Mutations in an antibody Fv directed at ribosomal protein L13

The binder covers a surface of 50S ribosomal protein L13, from the Parcubacteria group, where the N-terminal tail and first strand lie alongside a central loop and strand and the C-terminal end of the sequence shown. This surface mixes nonpolar side chains and exposed backbone with a few charged groups. Nothing here has been assayed, so all structures and effects on binding are a model's predictions.

Target: MEPAHITIDATGKSMGRLATQVVRVLLGKHTPEYKRNLQQVCPLVSIEHIDAVRFTGKKLSQKVYRYHTGYMGHLKEIKVKALFAAKPSAVFMHTIRGMLPKNNQRDKLLKNIIFT

Starting Fv: VH: QVQLVQSGAEVKKPGSSVKVSCKASGYTFTDSEFHWVRQAPGQGLEWMGIIIPRSGNAYYNQRFKGRVTITADESTSTAYMELSSLRSEDTAVYYCARSSVYRPYELYWGQGTLVTVSS VL: DIVMTQTPLSLSVTPGQPASISCRSSQSVVDSNGKTYLHWYLQKPGQSPQLLIYKVSNRASGVPDRFSGSGSGTDFTLKISRVEAEDVGVYYCMQQLNQQLTFGQGTKLEIK

Predicted starting complex, target first:
Amino acid sequence: MEPAHITIDATGKSMGRLATQVVRVLLGKHTPEYKRNLQQVCPLVSIEHIDAVRFTGKKLSQKVYRYHTGYMGHLKEIKVKALFAAKPSAVFMHTIRGMLPKNNQRDKLLKNIIFT
Amino acid sequence: QVQLVQSGAEVKKPGSSVKVSCKASGYTFTDSEFHWVRQAPGQGLEWMGIIIPRSGNAYYNQRFKGRVTITADESTSTAYMELSSLRSEDTAVYYCARSSVYRPYELYWGQGTLVTVSS
Amino acid sequence: DIVMTQTPLSLSVTPGQPASISCRSSQSVVDSNGKTYLHWYLQKPGQSPQLLIYKVSNRASGVPDRFSGSGSGTDFTLKISRVEAEDVGVYYCMQQLNQQLTFGQGTKLEIK
Repeated sequence: MEPAHITIDATGKSMGRLATQVVRVLLGKHTPEYKRNLQQVCPLVSIEHIDAVRFTGKKLSQKVYRYHTGYMGHLKEIKVKALFAAKPSAVFMHTIRGMLPKNNQRDKLLKNIIFT
Repeated sequence: QVQLVQSGAEVKKPGSSVKVSCKASGYTFTDSEFHWVRQAPGQGLEWMGIIIPRSGNAYYNQRFKGRVTITADESTSTAYMELSSLRSEDTAVYYCARSSVYRPYELYWGQGTLVTVSS
Repeated sequence: DIVMTQTPLSLSVTPGQPASISCRSSQSVVDSNGKTYLHWYLQKPGQSPQLLIYKVSNRASGVPDRFSGSGSGTDFTLKISRVEAEDVGVYYCMQQLNQQLTFGQGTKLEIK
């Protein structure tokens, strides 16, 4: 019987391994029924203690996110390590978003992630 | 304050259907999980199923699969349970119970709805 | 399917005396994170069930400290150190693995 709600404790897990685990849960088991064209059951995923996730690696500590603000398109940068210190869930969500298929279901899948 | 108000008692004939409503207030509807549990006279509690509005999915006790449908309407903050092909053994008090997705073990129960099935 | 078995099914207790209720699950109620999803509810006469103990041993808000829960694996116990008149009702253990609920048969507590 498939779970309706899954809770994952982030304490001590690496960001990358946690993200992989969550993506597997969001996409479900590998079968033709789990493709975006078929009805899928996606559980609610609660992530506990996201502030205690390990965020390590030389490349990640130097990484920046780049984005534009306003209609004039002014370029802004934020160091990922600094964002992680302030809002670790935002870094995690950015990571998950990059790991999901680029289709119209991605935003729906992301809505199933909550942080507790 | 979380409040769950269920629809009123019903008397039904065998073979018919009943739809019980559960209006929720005091929190964000999409942060909820709604269970339906019934209790026949003098008997224990029997879980029927759950709906999770955030995911949009419902899950059922296999004993009721095929006869029970659980839905939710975010615009009215109301969860519904419909039981079809009623039999006399379906006479029971039907409870809705809500928890937040953050504290799923902490269920708040509605007042119950008596459904009587008699010929 | 997980079966929850309570013993005894009925208790008659003199006020001020202790009471103990046993609950056994047919299989593990521990999730993949090692958390045990076993809870206790009280249904007082004419009322909806209310939470007493969650995750084996944690008292819900407003529950007197004379109520305690313990156990591990498949064996769990609810204890009332000194039964009071307001404690009458039916006690249920409930497993909540994967948000799918199973109740024990219930234990009716009465005052002698």

Binder residues are marked HC (heavy chain) or LC (light chain), and unmarked residues belong to the target. Numbering is sequential along each chain. Each variant is made from, and compared with, the incumbent, the best design so far.

The first variant combines R to I at HC position 54 with Q to Y at LC position 100. HC R54, in CDR-H2, lies against L44 and I114 and hydrogen-bonds to the K111 backbone. LC Q100, in CDR-L3, touches M1 and bonds to the E2 backbone. The pair is predicted to impair binding severely. No reliable complex emerges, so the lost hydrogen bonds are only a possible cause.

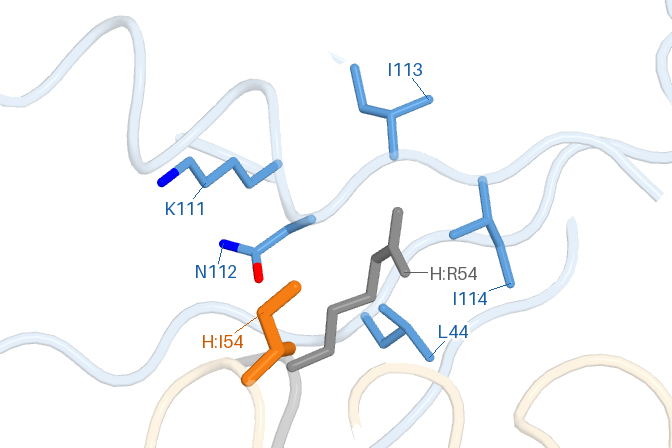
R to I at HC position 54, overlaid on the earlier pose, with the old side chain gray, the new one orange and target residues including L44, K111 and I114 blue. In every panel, a dashed line is a polar contact in that particular model; a bond that most other predictions lack is treated as absent in the text.

I to Y at HC position 52 replaces a CDR-H2 side chain resting on A4 and L44. It comes out far behind in the prediction. The binder cannot be placed with confidence, perhaps because a large aromatic ring fits this small nonpolar patch poorly.

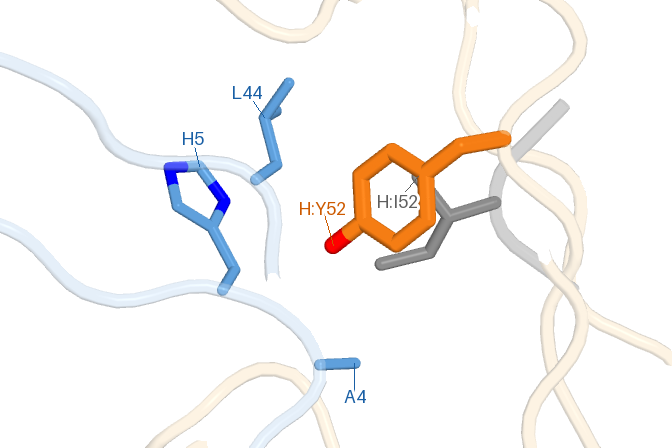
I to Y at HC position 52, beside A4, H5 and L44.

N to S at HC position 57 is paired with Q to F at LC position 99. The asparagine contacts V41 and bonds to the C42 backbone, while the glutamine lies against H5. Together the mutations are expected to hurt greatly, and there is no dependable structure to show why.

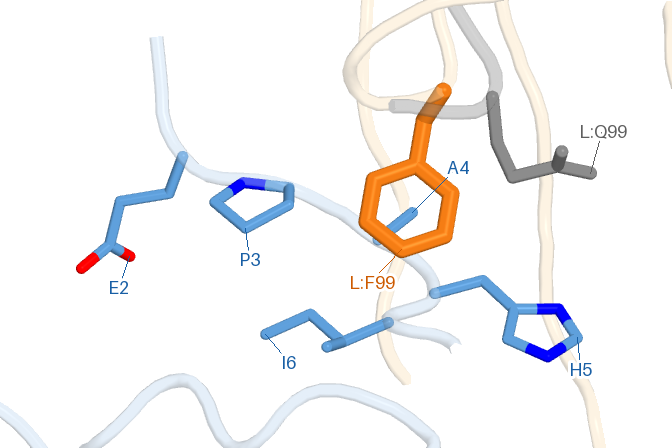
Q to F at LC position 99, overlaid on the earlier pose near A4, H5 and I6.

Another variant makes E to D at HC position 33 and Y to P at HC position 59. The glutamate, in CDR-H1, hydrogen-bonds to H5, and the tyrosine, in CDR-H2, covers P3, A4 and V41. The variant falls far behind in the prediction, with no settled binding geometry. Proline removes a broad ring and may distort the backbone, although the shorter reach of aspartate could also matter.

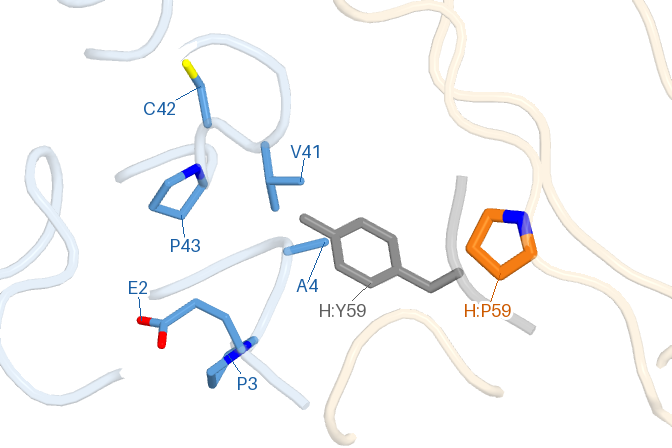
Y to P at HC position 59, with P3, A4 and V41.

N to S at HC position 57 is then made alone, at the contact with V41 and C42. Predicted binding is essentially unchanged, and the starting design remains the incumbent. Serine only grazes both residues, so the asparagine seems dispensable. This suggests that the earlier paired loss comes from phenylalanine at LC position 99, alone or in combination.

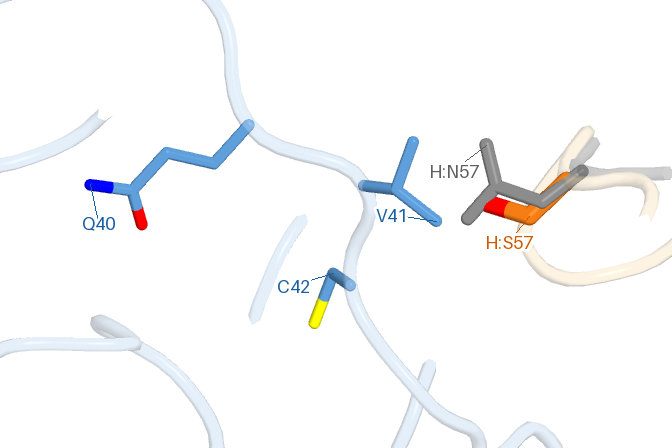
N to S at HC position 57, next to Q40, V41 and C42.

N to Y at LC position 98 alters a CDR-L3 residue that touches P3. The mutation is predicted to improve binding and is carried forward. The tyrosine contacts both P3 and I6, its backbone hydrogen-bonds to that of A4, and HC Y59 now reaches E2. In this background, the ring may help settle the loop along the target's N-terminal segment.

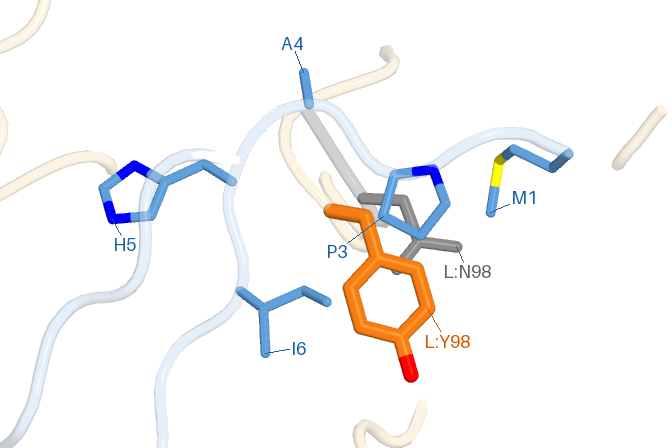
N to Y at LC position 98, alongside P3, A4 and I6.

R to Y at HC position 54 comes with Y to F at LC position 98. The arginine lies on L44 and I114, and the light-chain tyrosine holds its contacts with P3, A4 and I6. The combination is expected to hurt badly and yields no trustworthy pose. Phenylalanine removes only a hydroxyl, so exchanging a flexible, charged arginine for a ring is the likelier cause, though neither mutation is isolated.

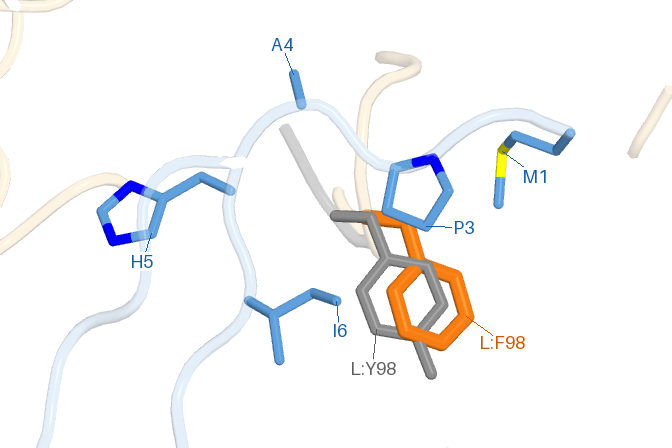
Y to F at LC position 98, overlaid on the earlier pose near P3, A4 and I6.

E to L at HC position 33 and Q to L at LC position 100 replace two polar residues. The glutamate touches and bonds to H5, and the glutamine contacts M1 and bonds to the E2 backbone. The variant comes out ahead in the prediction, and both leucines enter the incumbent. HC L33 merely brushes L44, while LC L100 keeps the M1 contact without the hydrogen bond. Elsewhere, HC R54 leaves L44, HC Y59 leaves E2, and LC N33 loses a bond to the D9 backbone. These thinner contacts do not explain the gain, though leucines may cost less to bury than polar groups.

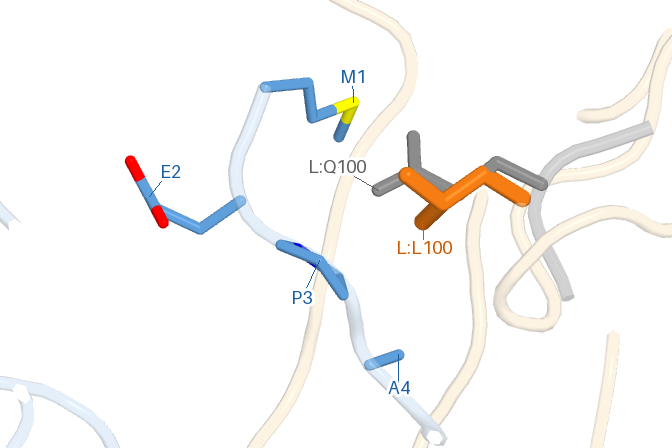
Q to L at LC position 100, near M1, E2 and P3.

Y to E at HC position 59 is combined with K to G at LC position 35. The tyrosine rests on A4 and V41, and the lysine, in CDR-L1, forms a salt bridge with E48. The pair is predicted to impair binding sharply. Glutamate retains only A4, and glycine makes no lasting contact. Both the reduced nonpolar cover and the missing charge pair plausibly contribute.

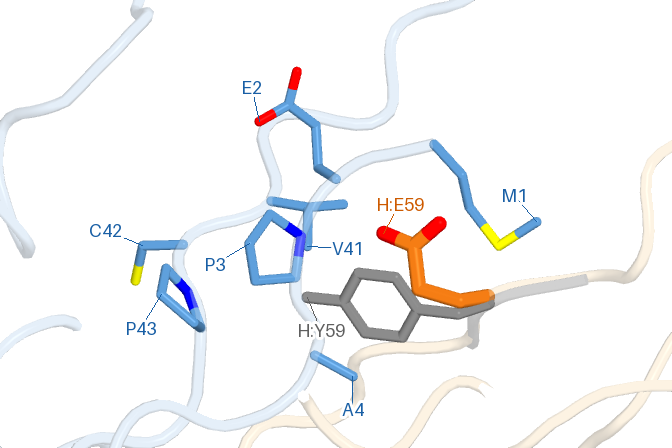
Y to E at HC position 59, with A4, V41 and their neighbours.

N to S at HC position 57 is next joined by Y to N at LC position 98. The heavy-chain asparagine engages V41 and the C42 backbone, while the tyrosine touches P3 and pairs with the backbone of A4 and H5. The variant draws level in the prediction and is not kept. Both replacements preserve those contacts, which suggests that the backbone pairing does not need tyrosine. HC I52 shifts from A4 to P43, HC S55 bonds to N112, HC Y59 regains E2, and HC R54 leaves I114.

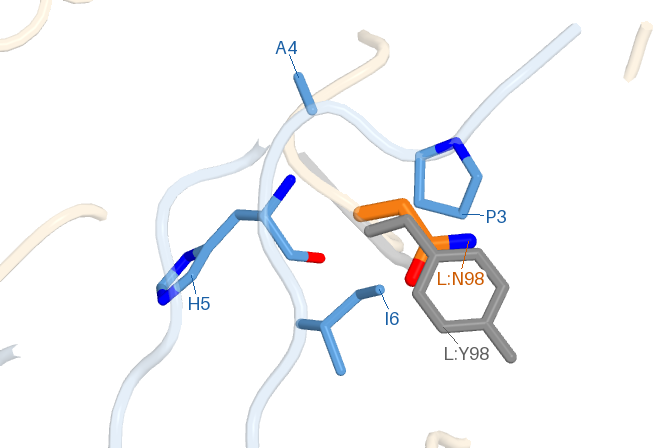
Y to N at LC position 98, beside P3, A4, H5 and I6.

V to N at HC position 101 accompanies K to Y at LC position 35. The valine, in CDR-H3, sits on L44 and I114, and the lysine pairs with E48. This variant is expected to hurt binding. Asparagine keeps the valine's partners, and tyrosine touches and hydrogen-bonds to E48. HC Y102 also gains I114, and LC N33 bonds to the D9 backbone. The cost may lie in placing an amide on a hydrophobic patch, giving up the salt bridge, or both.

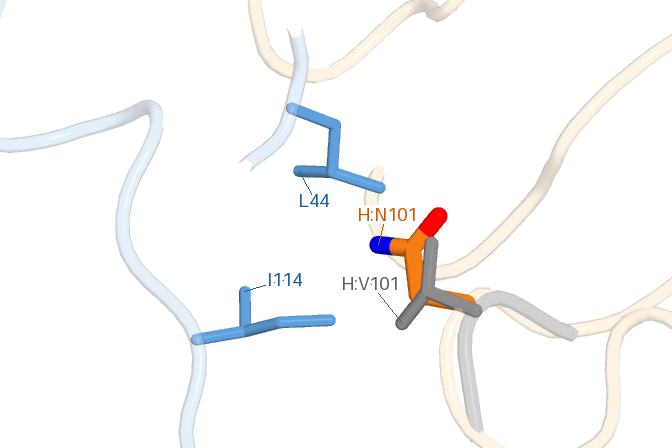
V to N at HC position 101, against L44 and I114.

P to V at HC position 53 and N to S at HC position 57 both fall in CDR-H2. The proline has no persistent target contact, and the asparagine meets V41 and the C42 backbone. The pair is predicted to improve binding and gives the new incumbent. Valine likewise stays off the target, and serine keeps the asparagine's contacts. Around them, HC I52 moves from A4 to P43, HC S55 bonds to N112 and HC Y59 bonds to the P3 backbone, while HC R54 releases I114 and HC Y102 releases T116. Since serine brings no gain in earlier variants, removing proline may let the loop seat better, but valine is not tested alone.

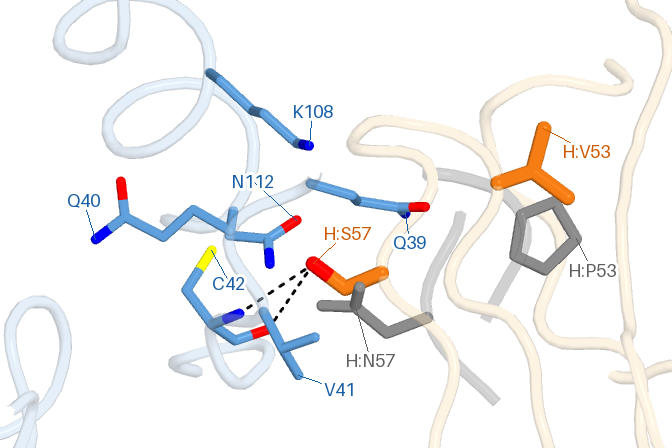
P to V at HC position 53 and N to S at HC position 57, with V41, C42, K108 and N112.

I to W at HC position 52 enlarges a residue now lying on P43 and L44. It comes out behind in the prediction. Tryptophan reaches L44, N112 and I114 and bonds to the K111 backbone, which HC R54 lets go. HC S57 trades V41 and C42 for a bond to N112, and HC Y59 picks up P43. As may happen with tyrosine here, the bulky ring appears to disturb the loop's fit despite adding contacts of its own.

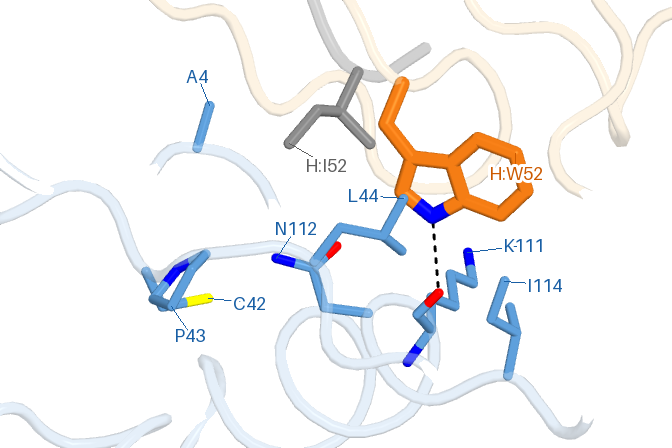
I to W at HC position 52, among P43, L44, K111, N112 and I114.

Y to N at LC position 98, made singly, changes a residue that contacts P3 and I6 and pairs with the backbone of A4 and H5. It is expected to make little difference, and the incumbent keeps its tyrosine. Asparagine retains P3 and the backbone pairing but loses I6, and LC N33 loses its bond to the T7 backbone. The ring's earlier advantage thus seems to depend on the surrounding sequence.

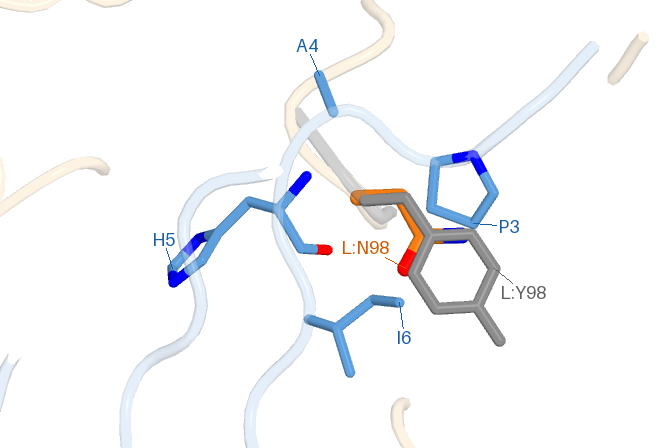
Y to N at LC position 98, along the target from P3 to I6.

Y to H at HC position 102 is paired with Q to N at LC position 99. The tyrosine, in CDR-H3, touches I114, and the glutamine touches H5. Predicted binding holds about steady, so the incumbent stands. Histidine only skims I114, F115 and T116, asparagine keeps H5 and adds a hydrogen bond to it, and HC R54 returns to I114. Either both mutations are tolerated or their effects cancel.

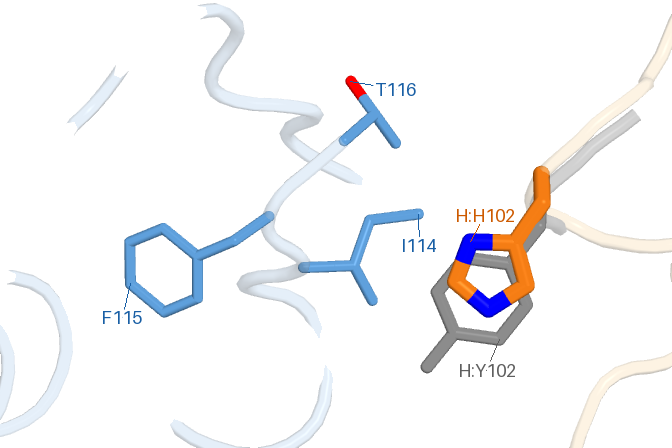
Y to H at HC position 102, near I114, F115 and T116.

The best design overall carries E to L at HC position 33, P to V at HC position 53, N to S at HC position 57, N to Y at LC position 98 and Q to L at LC position 100. It comes out far ahead of the start in the prediction, with a confidently modelled interface.

Final Fv: VH: QVQLVQSGAEVKKPGSSVKVSCKASGYTFTDSLFHWVRQAPGQGLEWMGIIIVRSGSAYYNQRFKGRVTITADESTSTAYMELSSLRSEDTAVYYCARSSVYRPYELYWGQGTLVTVSS VL: DIVMTQTPLSLSVTPGQPASISCRSSQSVVDSNGKTYLHWYLQKPGQSPQLLIYKVSNRASGVPDRFSGSGSGTDFTLKISRVEAEDVGVYYCMQQLYQLLTFGQGTKLEIK

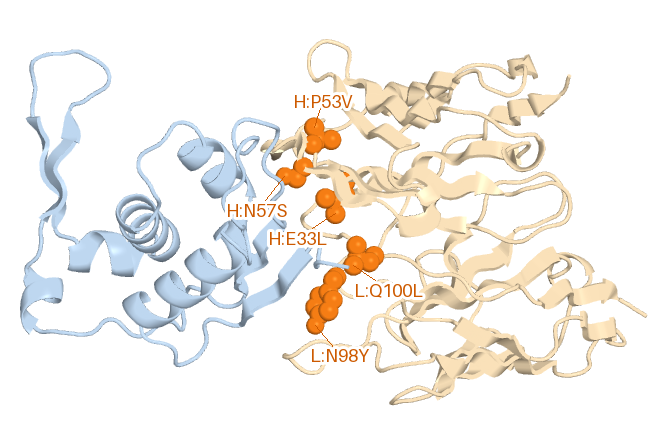
The whole final complex, with the target pale blue, the binder pale orange and side chains that differ from the start as orange spheres.

Against this target, the predictions favor compact hydrophobic side chains at HC positions 52 and 101 over P43, L44 and I114, and tyrosine at HC position 59 across P3, A4 and V41. Polar contacts surround this core: HC R54 with the K111 backbone, HC S55 with N112, serine or asparagine at HC position 57 with the C42 backbone, and LC K35 with E48. Along the N-terminal segment, LC position 98 pairs backbone to backbone as either tyrosine or asparagine, and an amide at LC position 99 suits H5. Leucines at HC position 33 and LC position 100 are favored together, as is HC V53 with HC S57.

The predictions argue most directly against large aromatics at HC position 52. On evidence from paired mutations only, they also disfavor phenylalanine at LC position 99, asparagine at HC position 101, and replacing HC R54, HC Y59 or LC K35.